Client: The site features a phenylalanine on one of the target's strands, with the nanobody's long CDR3 loop lying against it. The target is a DUF2007 domain-containing protein from Acidobacteriota.

Target sequence: MRRDPEEFGEEELELFYIAGRLQEAKKIEAILDGQGIDYAIQVEHYRAGVIFASVRAGAFFYALPAEAARSRETLKRLGYKVQEPLP

Starting nanobody: QVQLVETGGGLVQAGGSLRLSCAASGRTLSTSTTAWFRQAPGTEREFVALILISGRTKYADSVKGRFVISRDNDKNMAYLQMNSLKSEDTAIYYCGATKYRYSIISYHEGVYHYWGQGTQVTVSS

Predicted starting complex, target first:
């Protein structure tokens, strides 16, 4: 379920997905809700590209580390390109 | 007004060490995630290290065991101790901080809202 970041208390949140479009973000929300995963979303502006870099808006998805790992596994199985943790 | 200022960059021979400093004003670093990123010409900013509100740290695999991030809460400073430097460490190093007052474990530059101007590190072989 979508939560405000403050509802996680002092816990550490981990980025696991970036949706570039509203419809994509809504699909991700539906998948995560169906898995019973608690997550937060923040809209961020970020630089994309190297040669012709541009500023883009994206929906950044966060969860507790264990839930972020579960979310990545589910989303990868469904063909989404997730934000991987560092090795 | 939030300001981050990096210092400590320079020219160093391979195998050498440098210590980077990040002085913050207008915001307390101990209440958010602070990170170091680096950028070589023609590349995207690359995550180097982060320190969480708790003091826990995470490192990119390419620097693990060689670099140490730390924070001095009384001075409102973050540091990056860089040891065993290699030519591939040559880059502009940036200090970044989130605007959020909760810890974020993120390796993506897009979650960091405050940035310094960067300090050049050049490692000669």
């Amino acid at each position: 379920m979508r939560r405000d970041p403050e509802e996680f208390g002092e816990e550490e949140l981990e980025l696991f997905y970036i949706a570039g479009r509203l419809q994509e973000a809504k699909k991700i929300e539906a998948i995560l809700d169906g898995q019973g995963i608690d997550y937060a979303i923040q809209v961020e502006h970020y630089r994309a590209g190297v040669i012709f870099a541009s500023v883009r808006a994206g929906a950044f998805f966060y969860a507790l580390p264990a839930e972020a790992a579960r979310s990545r596994e589910t989303l990868k199985r469904l063909g989404y390109k997730v934000q991987e943790p560092l090795p | 007004q939030v300001q981050l200022v990096e210092t400590g960059g320079g020219l160093v021979q391979a195998g050498g060490s440098l210590r980077l400093s990040c002085a913050a004003s207008g915001r307390t670093l101990s209440t958010s995630t602070t990170a170091w990123f680096r950028q070589a010409p023609g590349t995207e900013r690359e995550f180097v290290a982060l320190i969480l509100i708790s003091g826990r740290t995470k490192y990119a695999d390419s620097v693990k065991g060689r670099f140490v991030i730390s924070r001095d809460n009384d001075k409102n400073m973050a540091y990056l101790q860089m040891n065993s430097l290699k030519s591939e460490d040559t880059a502009i190093y940036y200090c970044g901080a989130t605007k959020y007052r909760y810890s974020i474990i993120s390796y993506h530059e897009g979650v960091y809202h405050y940035w310094g101007q960067g300090t050049q590190v050049t490692v000669s072989s």

Consultant: That is target F60, numbering each chain sequentially rather than by an antibody scheme. All structures here are computed, and every verdict on binding comes from them, not from measurement. Each trial is compared with the reference, the best design so far.

Client: Do Y102F and S106T in CDR3 strengthen binding?

Consultant: No, predicted binding gets weaker. F102 still rests on target P5 and L13 but lacks the hydroxyl that bonded to target Q42. That loss may outweigh T106's closer contact with target L15 and a new bond from binder Y100 to Q42.

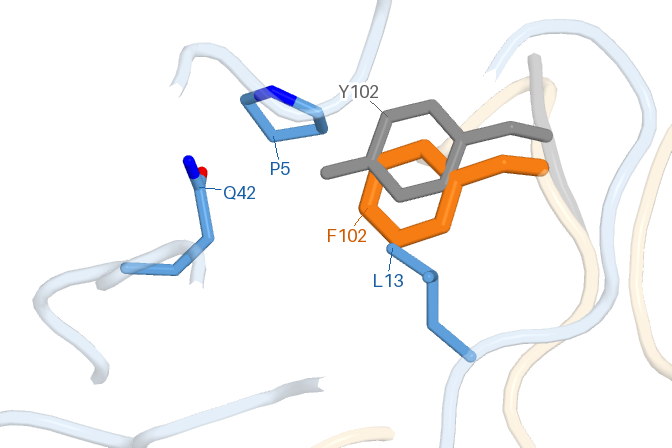
Y102F beside target P5, L13 and Q42, with the old side chain gray, the new one orange and target residues blue. Dashes in these pictures mark polar contacts in a single prediction; the text counts only contacts that most of the models share.

Client: Assume R56H in CDR2, plus I104V and E109L in CDR3. Is binding predicted to drop?

Consultant: No, it's predicted to rise, and this becomes the reference. H56 gives up a salt bridge to target E12, V104 stays against target Y62, and position 109 still only grazes target R47. Binder Y100 gains packing and a hydrogen bond with Y62, which may help, but no single swap can take the credit.

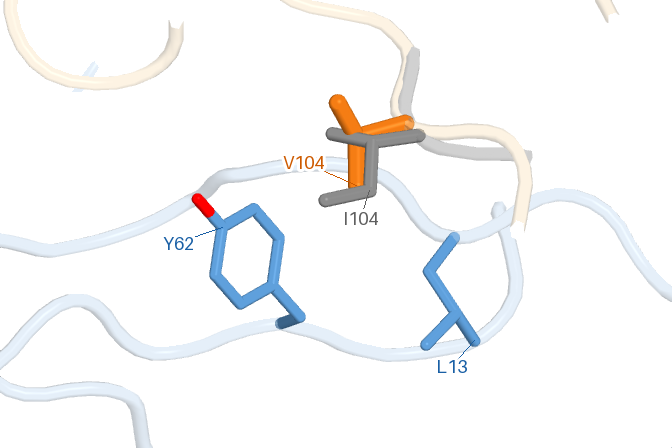
I104V with target L13 and Y62.

Client: Do H108F and H113R in CDR3 compromise recognition?

Consultant: Yes, predicted recognition suffers. F108 keeps the histidine's contacts with target L15, I18, Y46 and F60. R113, however, loses the hydrogen bond and packing with target E44 and finds no steady partner, making it the likelier cause.

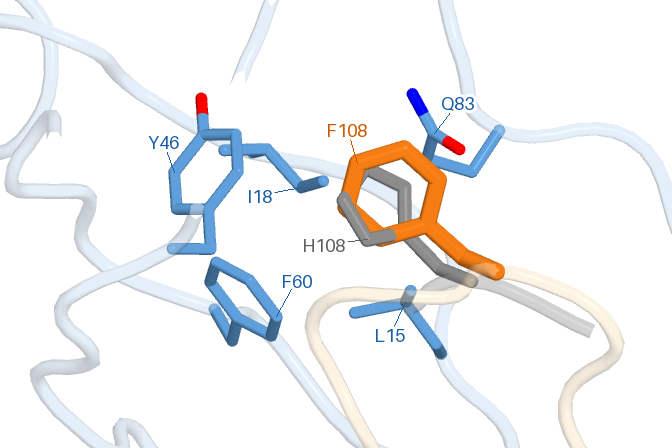
H108F with target L15, I18, Y46, F60 and Q83.

Client: Do Y100R and G110S, both in CDR3, strengthen binding?

Consultant: No, predicted binding gets much weaker. R100 forms a salt bridge with target E44 and bonds to Q42 and the V43 backbone, but loses the tyrosine's hold on target Y62. S110 adds contact with target H45, Y46 and F60, while binder H113 stops packing against E44. The new polar bonds may be poor substitutes for a well-seated ring.

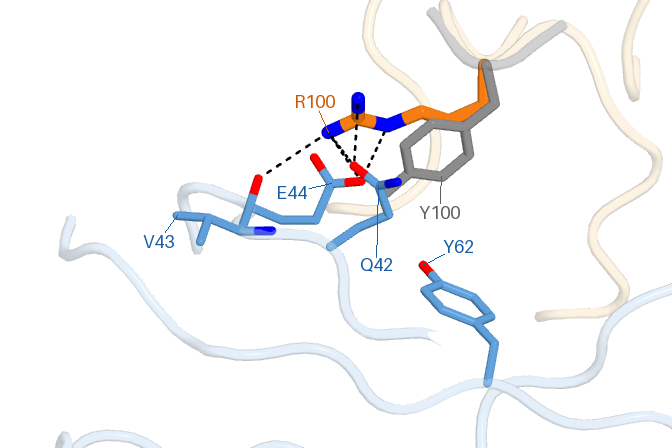
Y100R with target Q42, V43, E44 and Y62.

Client: Suppose Y100Q, I105N and H108Y go into CDR3. Is binding predicted to drop?

Consultant: Yes, it's predicted to drop sharply. Q100 reaches only target Q42. I105 had backbone hydrogen bonds to target L13 and L15, pairing like an extra strand, whereas N105 loses both and touches target L86. Y108 bonds to target Y46 but leaves L15. Any of these losses could matter.

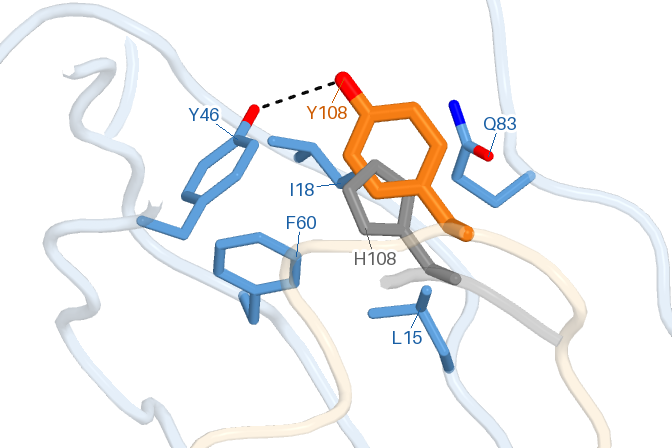
H108Y with target L15, I18, Y46, F60 and Q83.

Client: Does H108I alone compromise recognition?

Consultant: Yes, severely, in the prediction. The histidine touched target L15, I18, Y46 and F60, and isoleucine retains only L15. A flat ring apparently spans this patch in a way that a branched chain cannot, however hydrophobic it is.

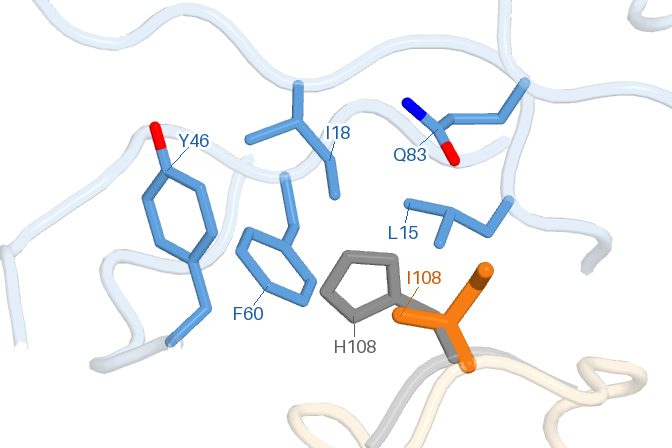
H108I with target L15, I18, Y46, F60 and Q83.

Client: Do Y107H and V111K in CDR3 strengthen binding?

Consultant: No, predicted binding is far weaker, and the model cannot place the nanobody reliably. Y107 lay on target L86 and bonded to the target E84 backbone, while V111 touched target F60. A long, charged lysine may fit badly beside that ring, but there are no trustworthy new contacts to check.

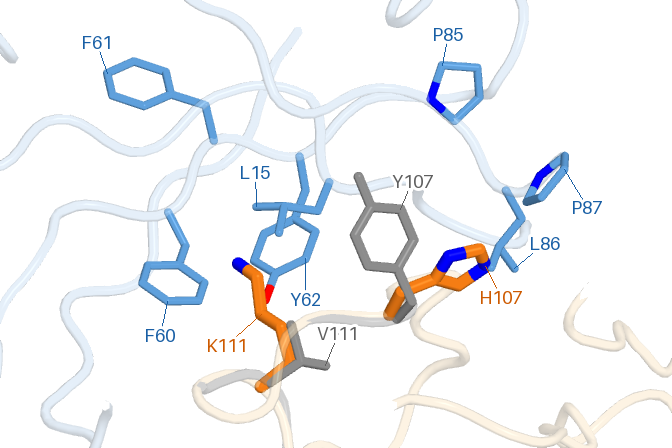
Y107H and V111K laid onto the earlier design's pose, near target L15, F60, Y62 and L86.

Client: With Y100F, S103T and V104I in CDR3, is binding predicted to drop?

Consultant: Yes, it's predicted to drop, despite new framework contacts. T103 and I104 keep their predecessors' partners, but F100, lacking a hydroxyl, no longer engages target E44 or Y62. Binder Y102 also loses its bond to target Q42, and I105 its backbone bond to target L15, suggesting that the loop sits less well.

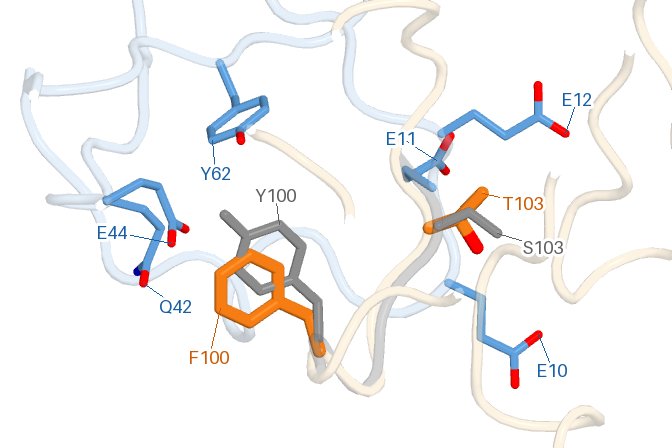
Y100F and S103T near target E12, Q42, E44 and Y62.

Client: Do K58M in CDR2 and Y107P in CDR3 compromise recognition?

Consultant: No, predicted recognition improves, and both swaps join the reference. Both positions still touch target L86, although P107 drops the bond to the target E84 backbone and binder H108 leaves target F60. Methionine may suit a leucine neighbor better than lysine does, and proline may stiffen the loop, but the contacts don't establish either.

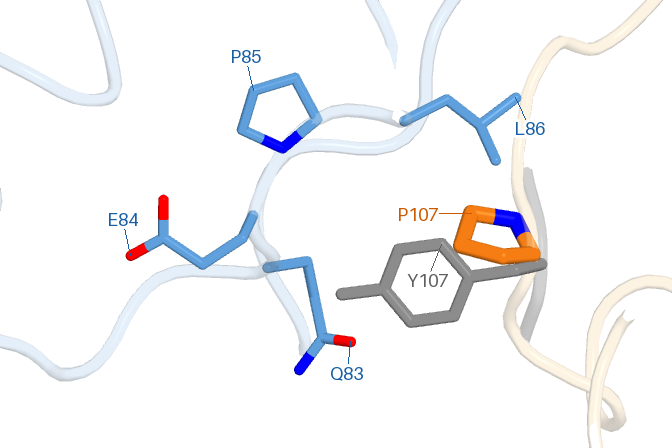
Y107P with target Q83, E84, P85 and L86.

Client: Do L50E in CDR2 and G110K in CDR3 strengthen binding?

Consultant: No, predicted binding is much weaker, with no dependable arrangement of the complex. L50 only brushed target L86, and G110 lay close to target E44, Y46 and F60. Either a charge beside the leucine or bulk in the glycine's place could be responsible.

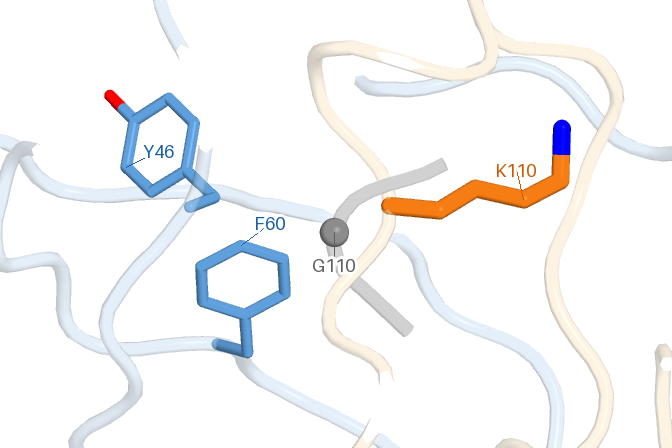
G110K with target Y46 and F60.

Client: Assume Y100F and Y102G. Is binding predicted to drop?

Consultant: Yes, steeply, and the predicted docking becomes uncertain. The swaps remove the hydroxyls that bonded to target E44, Y62 and Q42, along with the ring covering target P5 and L13. That probably strips too much from one part of the interface.

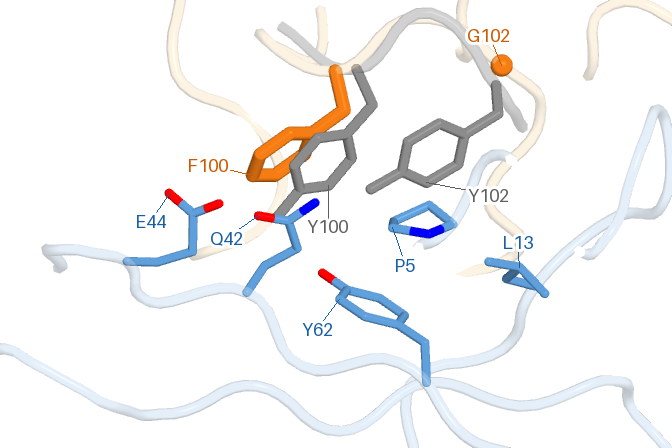
Y100F and Y102G laid onto the earlier design's pose, with target P5, L13, Q42, E44 and Y62.

Client: Do Y100T and V111Q compromise recognition?

Consultant: Yes, predicted recognition is heavily compromised, and no convincing complex emerges. Threonine is probably too short to bridge target Q42, E44 and Y62 as tyrosine did. Glutamine puts a longer, polar chain where valine met target F60, and its share of the loss is unclear.

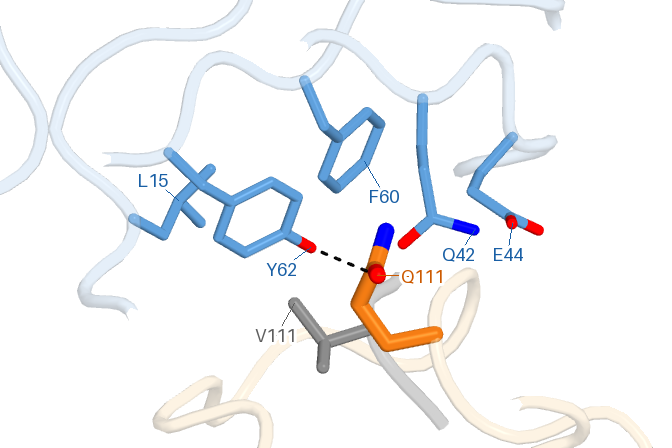
V111Q with target L15, Q42, E44, F60 and Y62.

Client: Does V111S by itself strengthen binding?

Consultant: Yes, it strengthens predicted binding and enters the reference. Serine trades valine's contact with target F60 for a hydrogen bond to target Y62, and binder H108 regains F60. This comes despite binder Y100 leaving Y62 and binder K99 losing a salt bridge to target E44. Considering the lysine and glutamine variants too, I infer that polarity suits this position when the side chain is small.

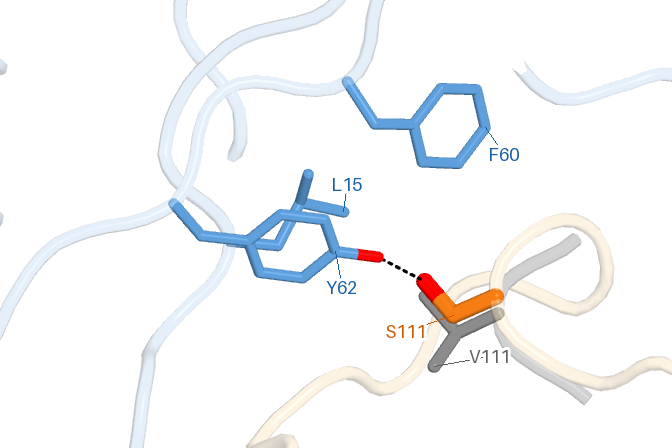
V111S with target L15, F60 and Y62.

Client: If L109N and H113R are introduced, is binding predicted to drop?

Consultant: Yes, it's predicted to fall a long way, leaving the nanobody's placement in doubt. In the reference, L109 rests on target Y46 and H113 bonds to target E44. Both trials containing R113 fare worse, so opposite charge alone seems insufficient at E44, though neither isolates that swap.

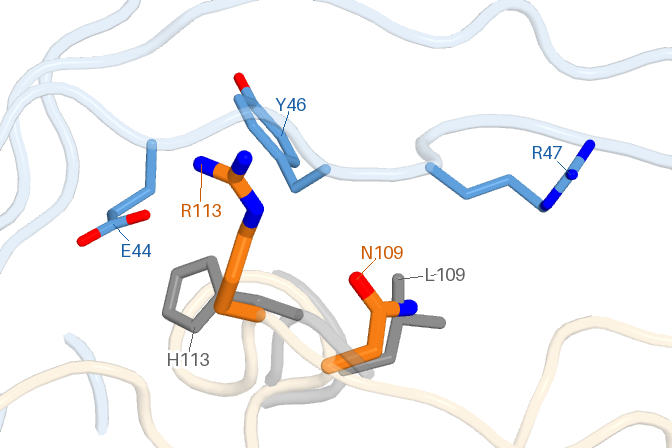
H113R and L109N with target E44, Y46 and R47.

Client: Do L52S and H56R in CDR2, together with P107Y, compromise recognition?

Consultant: Yes, predicted recognition declines. S52 replaces packing on target E12 with a hydrogen bond, R56 only skims target E12 and E14, and Y107 recovers its bond to the target E84 backbone. With these added bonds, the contacts don't readily explain the decline.

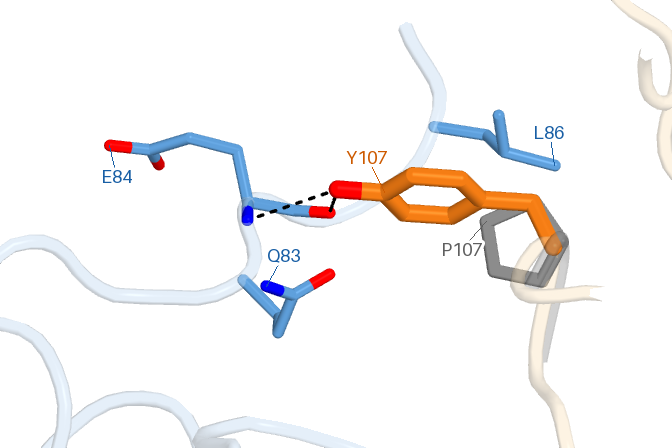
P107Y with target Q83, E84 and L86.

Client: Do Y100F, H108Y and H113N strengthen binding?

Consultant: No, predicted binding gets far weaker. F100 loses the hydrogen bond to target E44, and N113 keeps its own bond there but loses the packing. Y108 again bonds to target Y46 while leaving L15. New framework contacts and binder K99's restored salt bridge apparently cannot compensate.

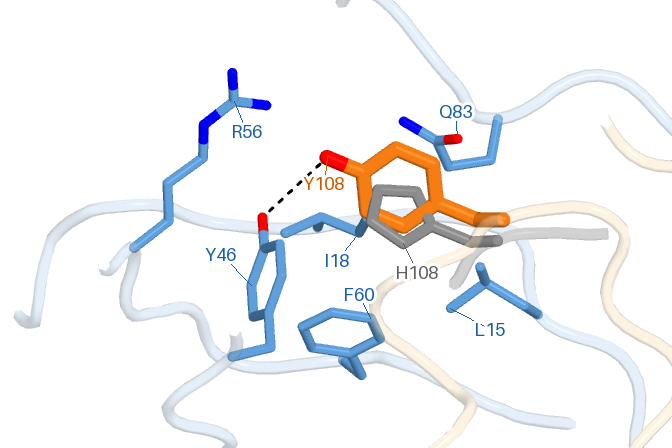
H108Y with target L15, I18, Y46, R56, F60 and Q83.

Client: Assume S54R in CDR2 and S106V in CDR3. Is binding predicted to drop?

Consultant: Yes, by a large margin in the prediction. R54 hardly reaches target E12, where serine made a hydrogen bond. V106 touches target Y62 as well as L15, but binder H108 loses L15 and binder I105 loses E12, so the extra bulk may displace its neighbors.

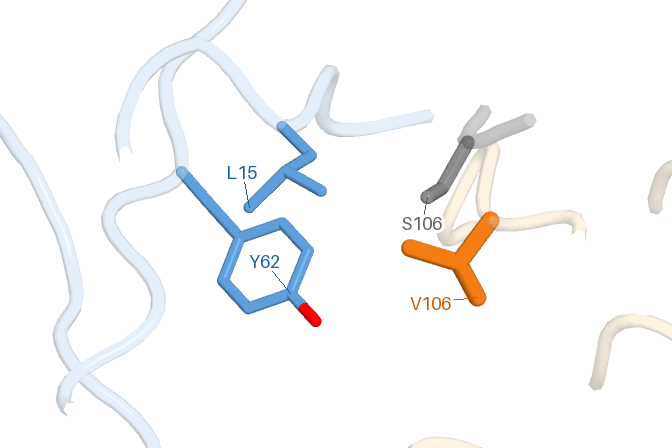
S106V with target L15 and Y62.

Client: Which design comes out best overall?

Consultant: The one carrying R56H, K58M, I104V, Y107P, E109L and V111S. It is predicted to bind far better than the start, with a confidently modelled interface.

Final nanobody: QVQLVETGGGLVQAGGSLRLSCAASGRTLSTSTTAWFRQAPGTEREFVALILISGHTMYADSVKGRFVISRDNDKNMAYLQMNSLKSEDTAIYYCGATKYRYSVISPHLGSYHYWGQGTQVTVSS

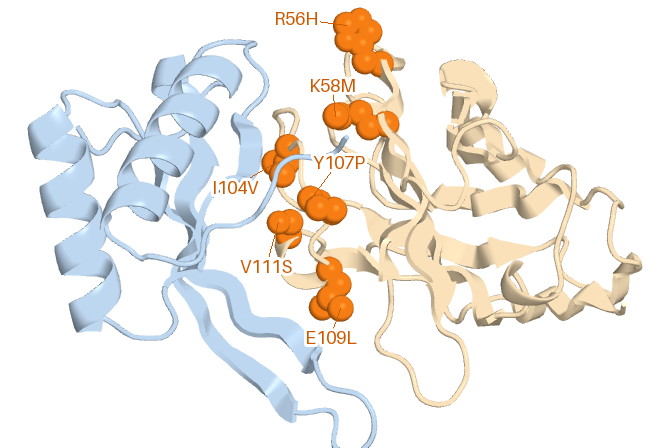
The final complex, with the target pale blue, the binder pale orange and side chains that differ from the start as orange spheres.

Client: So what does this target want from a binder?

Consultant: The predictions favor a CDR3 whose backbone pairs with target L13 and L15 through binder S103 and I105. They favor histidine's flat ring at 108, across target L15, I18, Y46 and F60, and a small hydroxyl side chain at 111 for target Y62. Those two preferences have single swaps behind them.

The combined swaps point to tyrosines at 100 and 102 and histidine at 113 for bonding to target E44 and Q42. They also suggest small serines at 54 and 106, and nonpolar residues at 58 and 107 against target L86.

The predictions argue against isoleucine at 108 and, less directly, against removing the tyrosine hydroxyls or putting long side chains at 110 and 111. Avoid adding arginine merely because a target glutamate is nearby, since every variant that does so is predicted to bind less well.